# Fitting a helical minibinder to a basic, partly hydrophobic surface

How can two helices cover a surface where positive charges, polar groups and hydrophobic side chains lie side by side? A binder has to shield the greasy parts from water without leaving buried charges or hydrogen-bonding groups unpaired. This is the problem posed by a site made of strands and loops on a zinc finger/thioredoxin putative domain-containing protein from unclassified Bdellovibrionales.

Target sequence: MTIGVGKDVISYCTKCKLTLSHLIVSMKNESTIGKVKCNTCDSIHAYKDPSKVKARSKKAKAKQINPNESIADIWMNAINSSKAKSQSYSIQKSFQIGDIIDHPQFGPGVIDKLIDTDKIQVIFRHNIRTLVHNR

Starting minibinder, 66 residues: GRRDRELEEEMELLDRFDGEFWNFMDRQEASMSPGERRRLARLSRAMDRFRDMMLDFLLEYFREDQ

Predicted starting complex, target first:
Amino acid sequence: MTIGVGKDVISYCTKCKLTLSHLIVSMKNESTIGKVKCNTCDSIHAYKDPSKVKARSKKAKAKQINPNESIADIWMNAINSSKAKSQSYSIQKSFQIGDIIDHPQFGPGVIDKLIDTDKIQVIFRHNIRTLVHNR
Amino acid sequence: GRRDRELEEEMELLDRFDGEFWNFMDRQEASMSPGERRRLARLSRAMDRFRDMMLDFLLEYFREDQ
Repeated sequence: MTIGVGKDVISYCTKCKLTLSHLIVSMKNESTIGKVKCNTCDSIHAYKDPSKVKARSKKAKAKQINPNESIADIWMNAINSSKAKSQSYSIQKSFQIGDIIDHPQFGPGVIDKLIDTDKIQVIFRHNIRTLVHNR
Repeated sequence: GRRDRELEEEMELLDRFDGEFWNFMDRQEASMSPGERRRLARLSRAMDRFRDMMLDFLLEYFREDQ
């Protein structure tokens, strides 16, 4: 596990106004990200930690969180801890705990739990949702 | 299977509705009174239950045993 130039990171994109995967293009120091390039719109901007952005969604998420920890904090820790590359979401794919998916409506999420044979519980920035897989 | 495309289409609609509900909450939360926030929190939990129930229904309805 490494963080550095050429690696992907989840950041808020000021141009897209969404939390999206970015390529790290510079570091301020060994542990601090400088500039990132949005993998969606290709704009280059300063790294913006999604948990620190006063996005409209942080306030809404408080309604669905574990009383001891916010969903956005859980999501950020899971995303930053995962070694998995982001995959597009499809119900025909087979996912495992720890995988990162890129959902067209909800953005990046981390598989937290497998339910039965055909459902996954996914931690997204704003909510935890059940989705279908293995169909 | 042929029913998987139909399931995927209905899932896309469900996901869009869910997302639009969250977009509404995100846009309006700062303007809400504490009472309105509590009502919306209850509605949000109801939405989550609805999603789970609809998912179970759709999975059964679009089974490949037809």

All structures here are predicted, and every change in binding is a computational model's judgment of them, not a measurement. Each trial mutates the template, meaning the best binder so far, and is compared with it.

## 1. D18->A + A30->P

With D18->A + A30->P, the design is predicted to bind far worse. Binder D18, in helix 1, lies against target F106 and R129 and forms a salt bridge with the arginine. Alanine keeps only the F106 contact, and the binder shifts, bringing its D48 into a salt bridge with R129. Position 30 makes no steady contact, but proline could distort helix 1, so either mutation may be responsible.

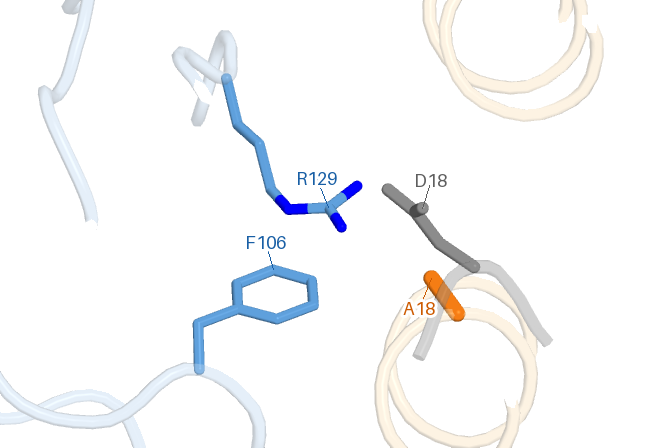
Binder D18->A, with the old side chain in gray, the new one in orange, and target F106 and R129 in blue. The close-ups each come from a single predicted structure, whose polar contacts are dashed; some don't hold up in repeat predictions, and the text doesn't count them.

## 2. D4->S + E20->K

D4->S + E20->K ranks about the same as the template and is not kept. Near the start of helix 1, binder D4 forms a salt bridge with target R135. In a shifted pose, serine instead hydrogen-bonds to target Q92 and the R135 backbone, while binder K20 loses the glutamate's faint contact with target Q105. The salt bridge at position 4 appears replaceable.

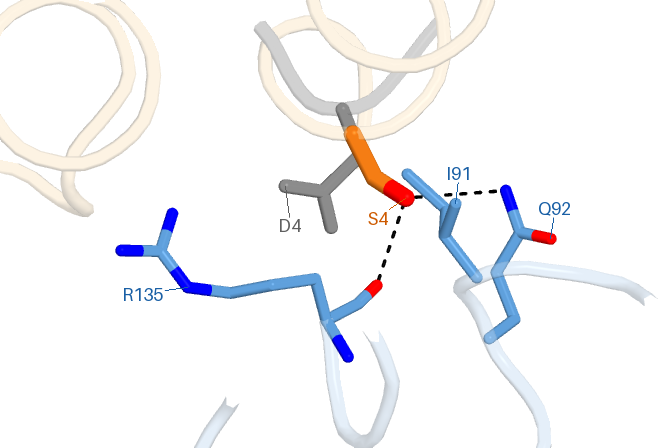
Binder D4->S near target I91, Q92 and R135, with the old binder overlaid on the new pose.

## 3. M32->E + R51->W + L55->T

Predicted binding is far weaker after M32->E + R51->W + L55->T. In the template's helix 2, R51 hydrogen-bonds to the backbone of target T130, and L55 rests on target K119, T130 and V132. Binder M32, in a loop, has no steady partner. The model cannot place this variant with confidence, so we can only infer that a bulky ring at 51 or a smaller, polar side chain at 55 fits poorly.

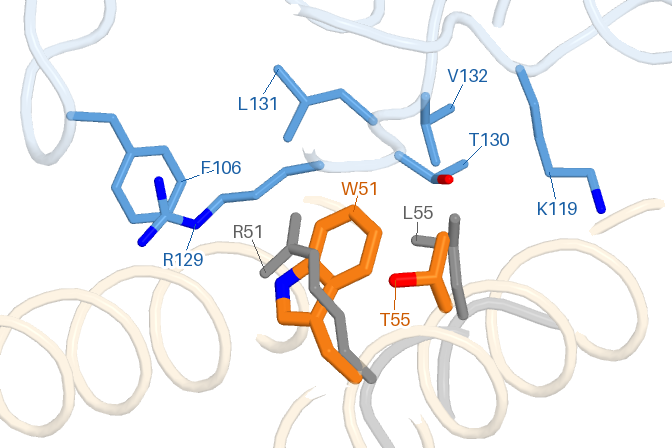
Binder R51->W + L55->T, overlaid on the earlier pose beside target F106, K119, R129, T130, L131 and V132.

## 4. A41->E + R51->F + L59->V

The helix 2 mutations A41->E + R51->F + L59->V rank far worse, and no reliable pose emerges. Phenylalanine cannot supply the side-chain hydrogen bond of binder R51. Valine is shorter than L59, which reaches target D118, K119 and V132, and it suits helices less well. Either loss could matter, whereas binder A41 has no steady contact to lose.

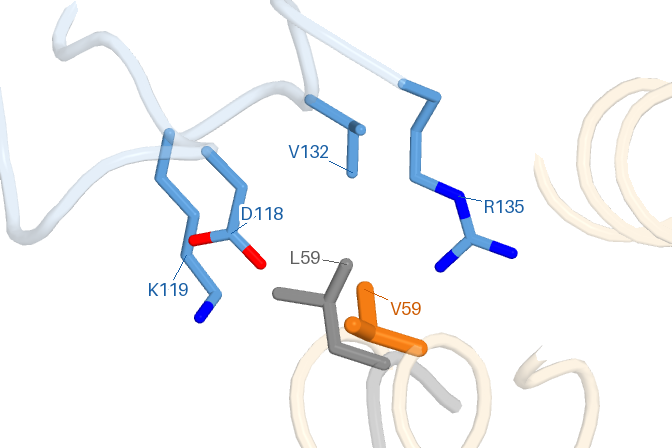
Binder L59->V beside target D118, K119, V132 and R135.

## 5. D15->F + D48->N

By the model, D15->F + D48->N is much less likely to bind. In the template, binder D15 hydrogen-bonds to target H103 and sits against H103 and F106, while binder D48 hydrogen-bonds to target N127. The variant's placement is uncertain. Phenylalanine adds bulk and removes a hydrogen-bond acceptor, a plausible cost that this trial cannot separate from the change at 48.

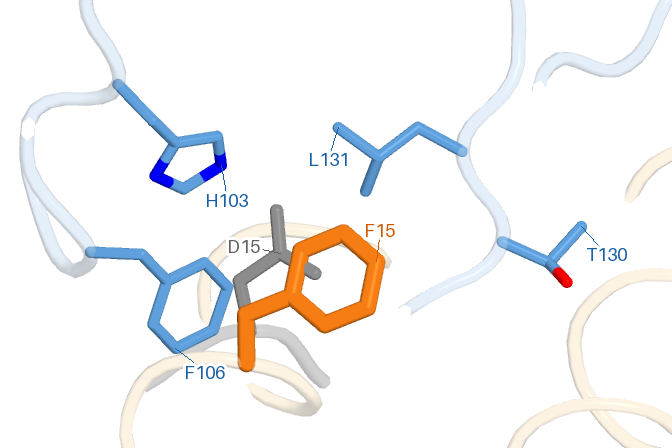
Binder D15->F among target H103, F106, T130 and L131.

## 6. E20->N + E29->D + E64->F

The variant E20->N + E29->D + E64->F is predicted to bind worse. Binder E20 and E64 only graze target Q105 and R135, respectively, and E29 has no steady partner. None of the replacements makes a lasting contact. The contacts do not explain this decline.

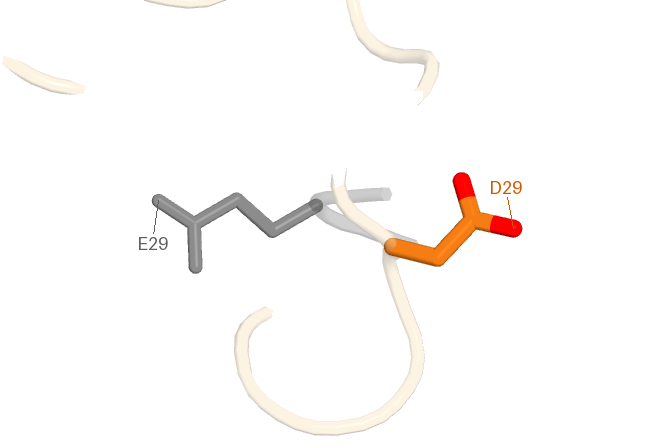
Binder E29->D, with the old binder overlaid on the new pose and no target residue near enough to draw.

## 7. L7->F + N23->R

L7->F + N23->R is predicted to bind better. Binder F7 keeps leucine's contacts with target I91 and R135 and also reaches V132. Farther along helix 1, N23 only brushes target Q105, whereas R23 hydrogen-bonds to both its side chain and its backbone. The pose shifts, bringing binder M11 onto target I91 and binder R16 onto Q105, while binder D4 stops leaning on R135.

A larger ring probably covers more of the hydrophobic patch, and arginine offers hydrogen-bond donors at a longer reach, but neither can take the credit alone. Both mutations are carried forward in the new template.

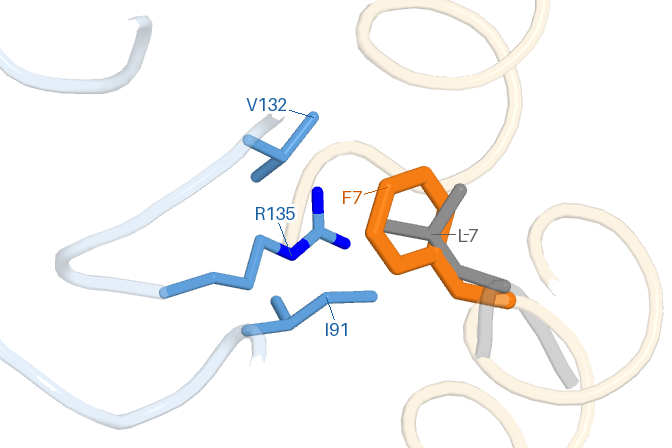
Binder L7->F near target I91, V132 and R135, with the old binder overlaid on the new pose.

## 8. D18->A + A41->R + D48->N

Against the new template, D18->A + A41->R + D48->N ranks worse. Binder A18 again gives up the salt bridge to target R129, and R41 finds no steady partner. Binder N48 lies against target N127 and hydrogen-bonds to R129 and the I128 backbone. Elsewhere, binder D15 loses its hydrogen bond to target H103. The neutral amide may be a poor substitute for negative charge beside R129.

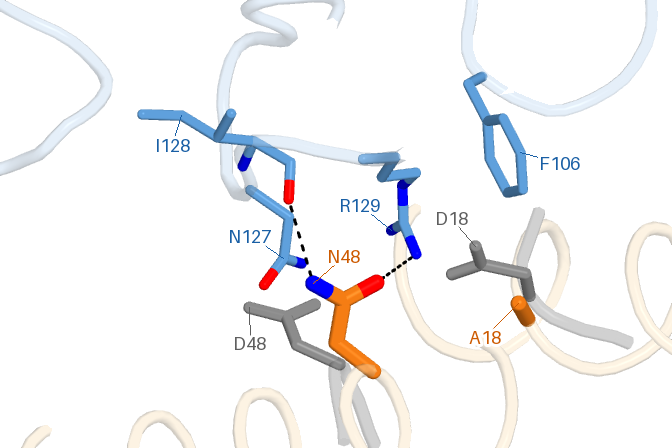
Binder D18->A + D48->N near target F106, N127, I128 and R129, with the old binder overlaid on the new pose.

## 9. G1->S + D15->Q + W22->D

G1->S + D15->Q + W22->D makes predicted binding far weaker. Binder position 1 stays out of steady contact, and Q15 preserves aspartate's contacts with target H103 and F106. Binder position 22 trades packing against target H126 for a salt bridge with R129. These local changes look mild, but the salt bridge from binder D26 to target R125 disappears, as does the bond from binder R51 to the T130 backbone. Those indirect losses may contribute.

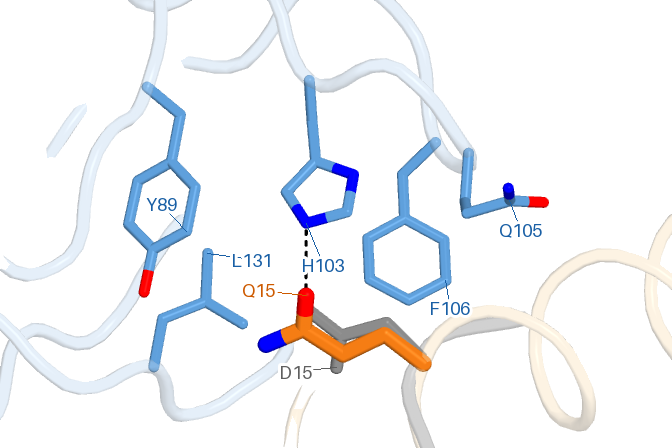
Binder D15->Q with target Y89, H103, Q105, F106 and L131.

## 10. D18->A + D48->N

The pair D18->A + D48->N ranks far worse. Binder N48 hydrogen-bonds to target N127 and R129, but the salt bridge from position 18 is gone. The pose shifts, and helix 1 loses contacts with target I91, Q92 and R135. Trial 8 differs only in also carrying A41->R, and its milder decline has no clear explanation in the contacts.

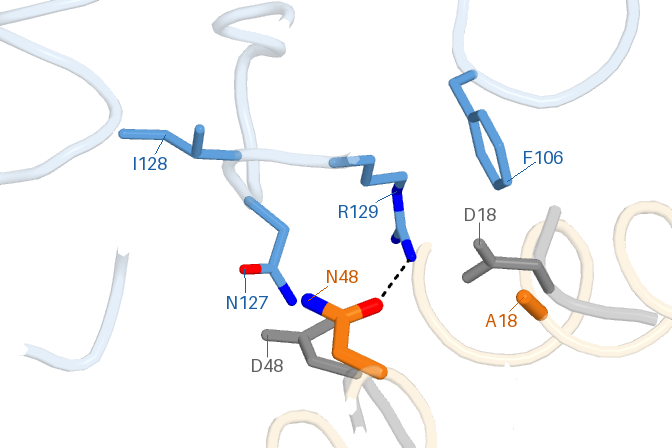
Binder D18->A + D48->N beside target F106, N127, I128 and R129, with the old binder superimposed on the new pose.

## 11. D15->F + W22->D

With D15->F + W22->D, binding is much less likely, by the model. Binder F15 meets target F106 and L131 but loses the hydrogen bond to H103. Binder D22 touches target H126 and pairs with R129. The pose moves, and binder D26 and R51 lose the same bonds as in trial 9. A nearby aromatic residue does not seem to guarantee that a ring will help, although the two mutations remain entangled.

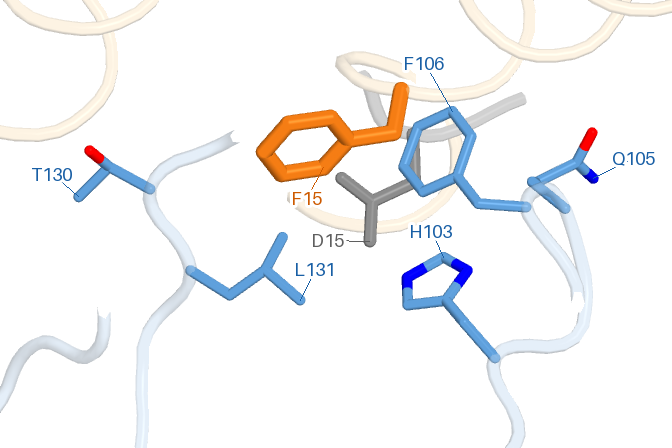
Binder D15->F with target H103, Q105, F106, T130 and L131.

## 12. W22->D + A30->P

Predicted binding is essentially unchanged by W22->D + A30->P, so the template stays. Binder D22 retains tryptophan's contact with target H126 and adds a salt bridge to R129, while P30 has no steady partner. Binder D48 also pairs with R129, but L55 loses contact with target K119 and V132, so gains and losses may cancel.

Because these mutations are tolerated together, suspicion falls on position 15 in trials 9 and 11, and on D18->A in trial 1.

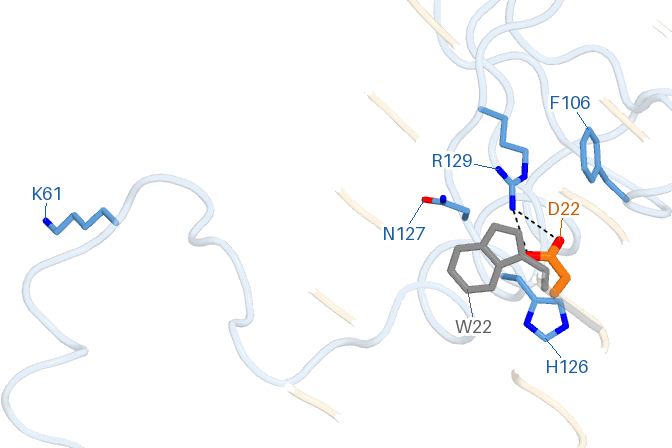
Binder W22->D with target K61, F106, H126, N127 and R129.

## 13. R23->K + R51->D + L55->A

R23->K + R51->D + L55->A is predicted to bind far worse, and the model finds no convincing placement. Lysine has fewer donor groups than binder R23 for bonding to target Q105. Aspartate reverses the charge of binder R51, which bonds to the T130 backbone. Alanine removes most of binder L55, which covers target K119, T130, L131 and V132. The resemblance to trial 3 suggests that the helix 2 changes matter, without isolating either.

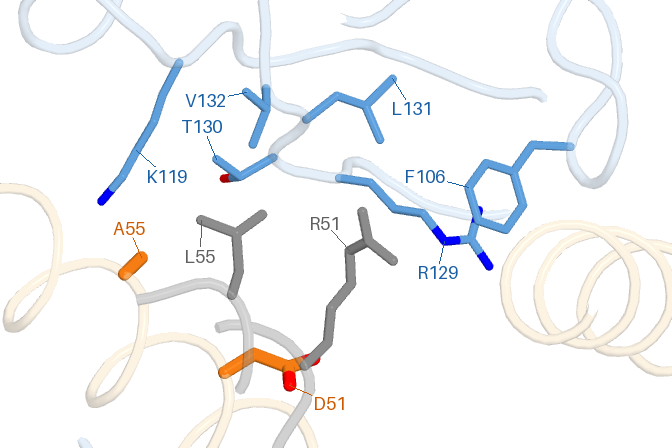
Binder R51->D + L55->A, overlaid on the earlier pose beside target F106, K119, R129, T130, L131 and V132.

## 14. D15->N + D18->A

The design carrying D15->N + D18->A ranks far worse. Binder N15 still lies against target H103 and F106 but lacks the hydrogen bond, and A18 keeps only F106. Binder D48 takes up a salt bridge with target R129, which, as in trial 1, does not rescue the design. This stretch of helix 1 appears to need negative charge as well as a matching shape.

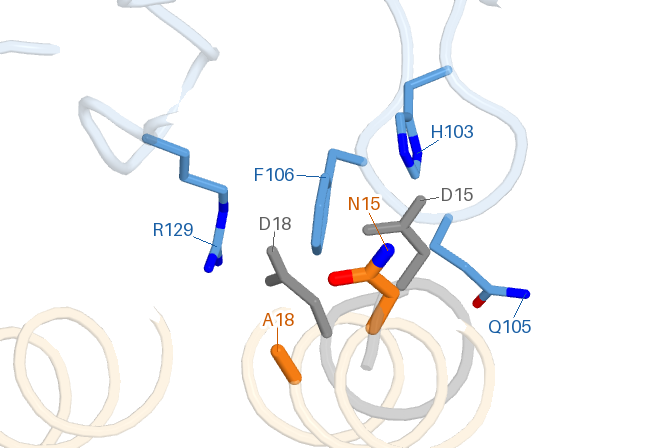
Binder D15->N + D18->A with target H103, Q105, F106 and R129.

## 15. F7->D + G19->R + D48->S

After F7->D + G19->R + D48->S, predicted binding is far weaker, with no dependable pose. Binder D7 puts a charge where the ring covers target I91 and V132. Arginine may crowd position 19, where even glycine skims target Q105 and F106. Serine may be too short to keep the bond from binder position 48 to target N127. Any of these could contribute.

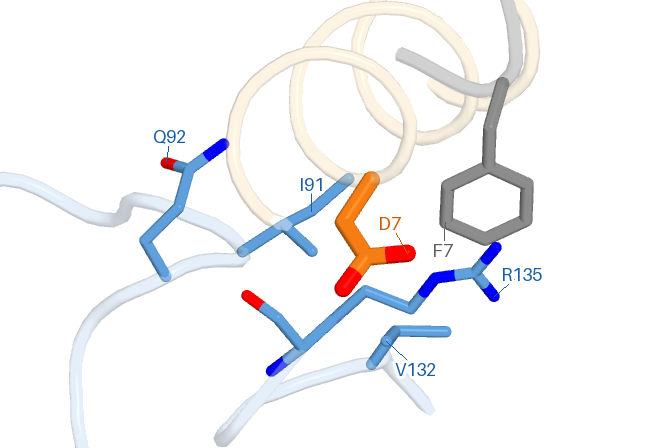
Binder F7->D, overlaid on the earlier pose near target I91, Q92, V132 and R135.

## 16. E8->D + D48->L

The model finds E8->D + D48->L much less likely to bind. The shorter acid at binder position 8 still hydrogen-bonds to target Q92. Binder L48 presses against target N127 and R129 without the former hydrogen bond, and binder D18 loses its packing against R129. The likelier cause is leucine, which covers polar groups without offering them a partner.

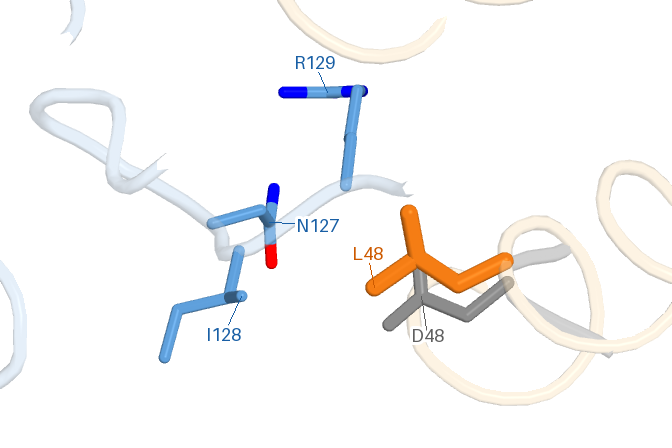
Binder D48->L near target N127, I128 and R129, with the old binder overlaid on the new pose.

## 17. E8->A + W22->D + D48->N

Predicted binding is stronger with E8->A + W22->D + D48->N, and all three mutations are kept. Binder A8 gives up the hydrogen bond to target Q92 and only brushes I91. Binder D22 keeps contact with target H126 and joins D18 in pairing with R129. Binder N48 preserves the hydrogen bond to target N127 and adds one to the I128 backbone. Binder M25 and D26 also settle against H126, while R23 loses its bond to the Q105 backbone.

D48->N accompanies declines in trials 5, 8 and 10, but each of those also removes binder D15 or D18. With both intact and D22 supplying charge, position 48 may be free to use an amide's donor and acceptor. The individual contributions remain unresolved.

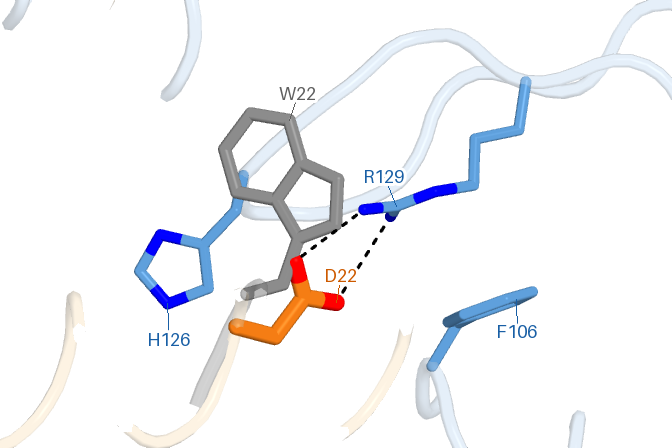
Binder W22->D near target F106, H126 and R129, with the old binder overlaid on the new pose.

## What this target wants from a binder

The best design comes from trial 17. It carries L7->F + E8->A + W22->D + N23->R + D48->N, ranks far better than the start, and has a confidently predicted interface.

Final sequence: GRRDREFAEEMELLDRFDGEFDRFMDRQEASMSPGERRRLARLSRAMNRFRDMMLDFLLEYFREDQ

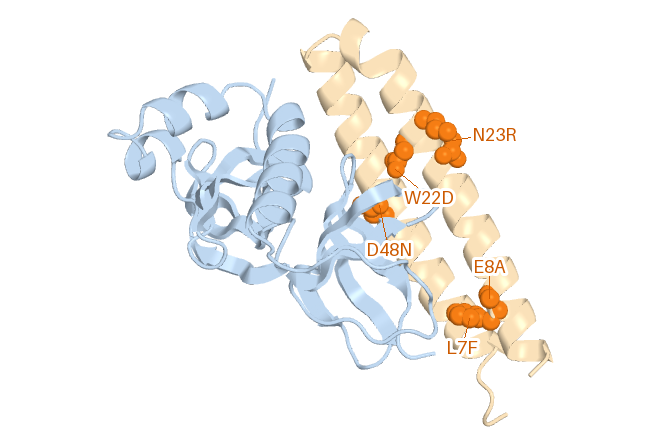
The final complex, with the target in pale blue, the binder in pale orange, and side chains that differ from the start as orange spheres.

On binder helix 1, the predictions favor a large hydrophobic side chain at 7, against target I91 and V132, followed by short acids: D15 facing target H103, and D18 and D22 facing R129. A long hydrogen-bond donor at 23 reaches target Q105.

On helix 2, they favor a polar residue at 48 that bonds to target N127, with asparagine doing well when those three acids are present. The best design also retains arginine at 51 for the target's T130 backbone, leucines at 55 and 59 over T130, K119 and V132, and an acid at 56 for K119.

The predictions argue against removing the acids at binder positions 15 and 18, putting a charge at 7 or a hydrophobic residue at 48, replacing R51, and shortening L55 or L59. Because every trial combines mutations, these preferences are inferences, best supported where a pattern recurs, as at positions 15, 18 and 51.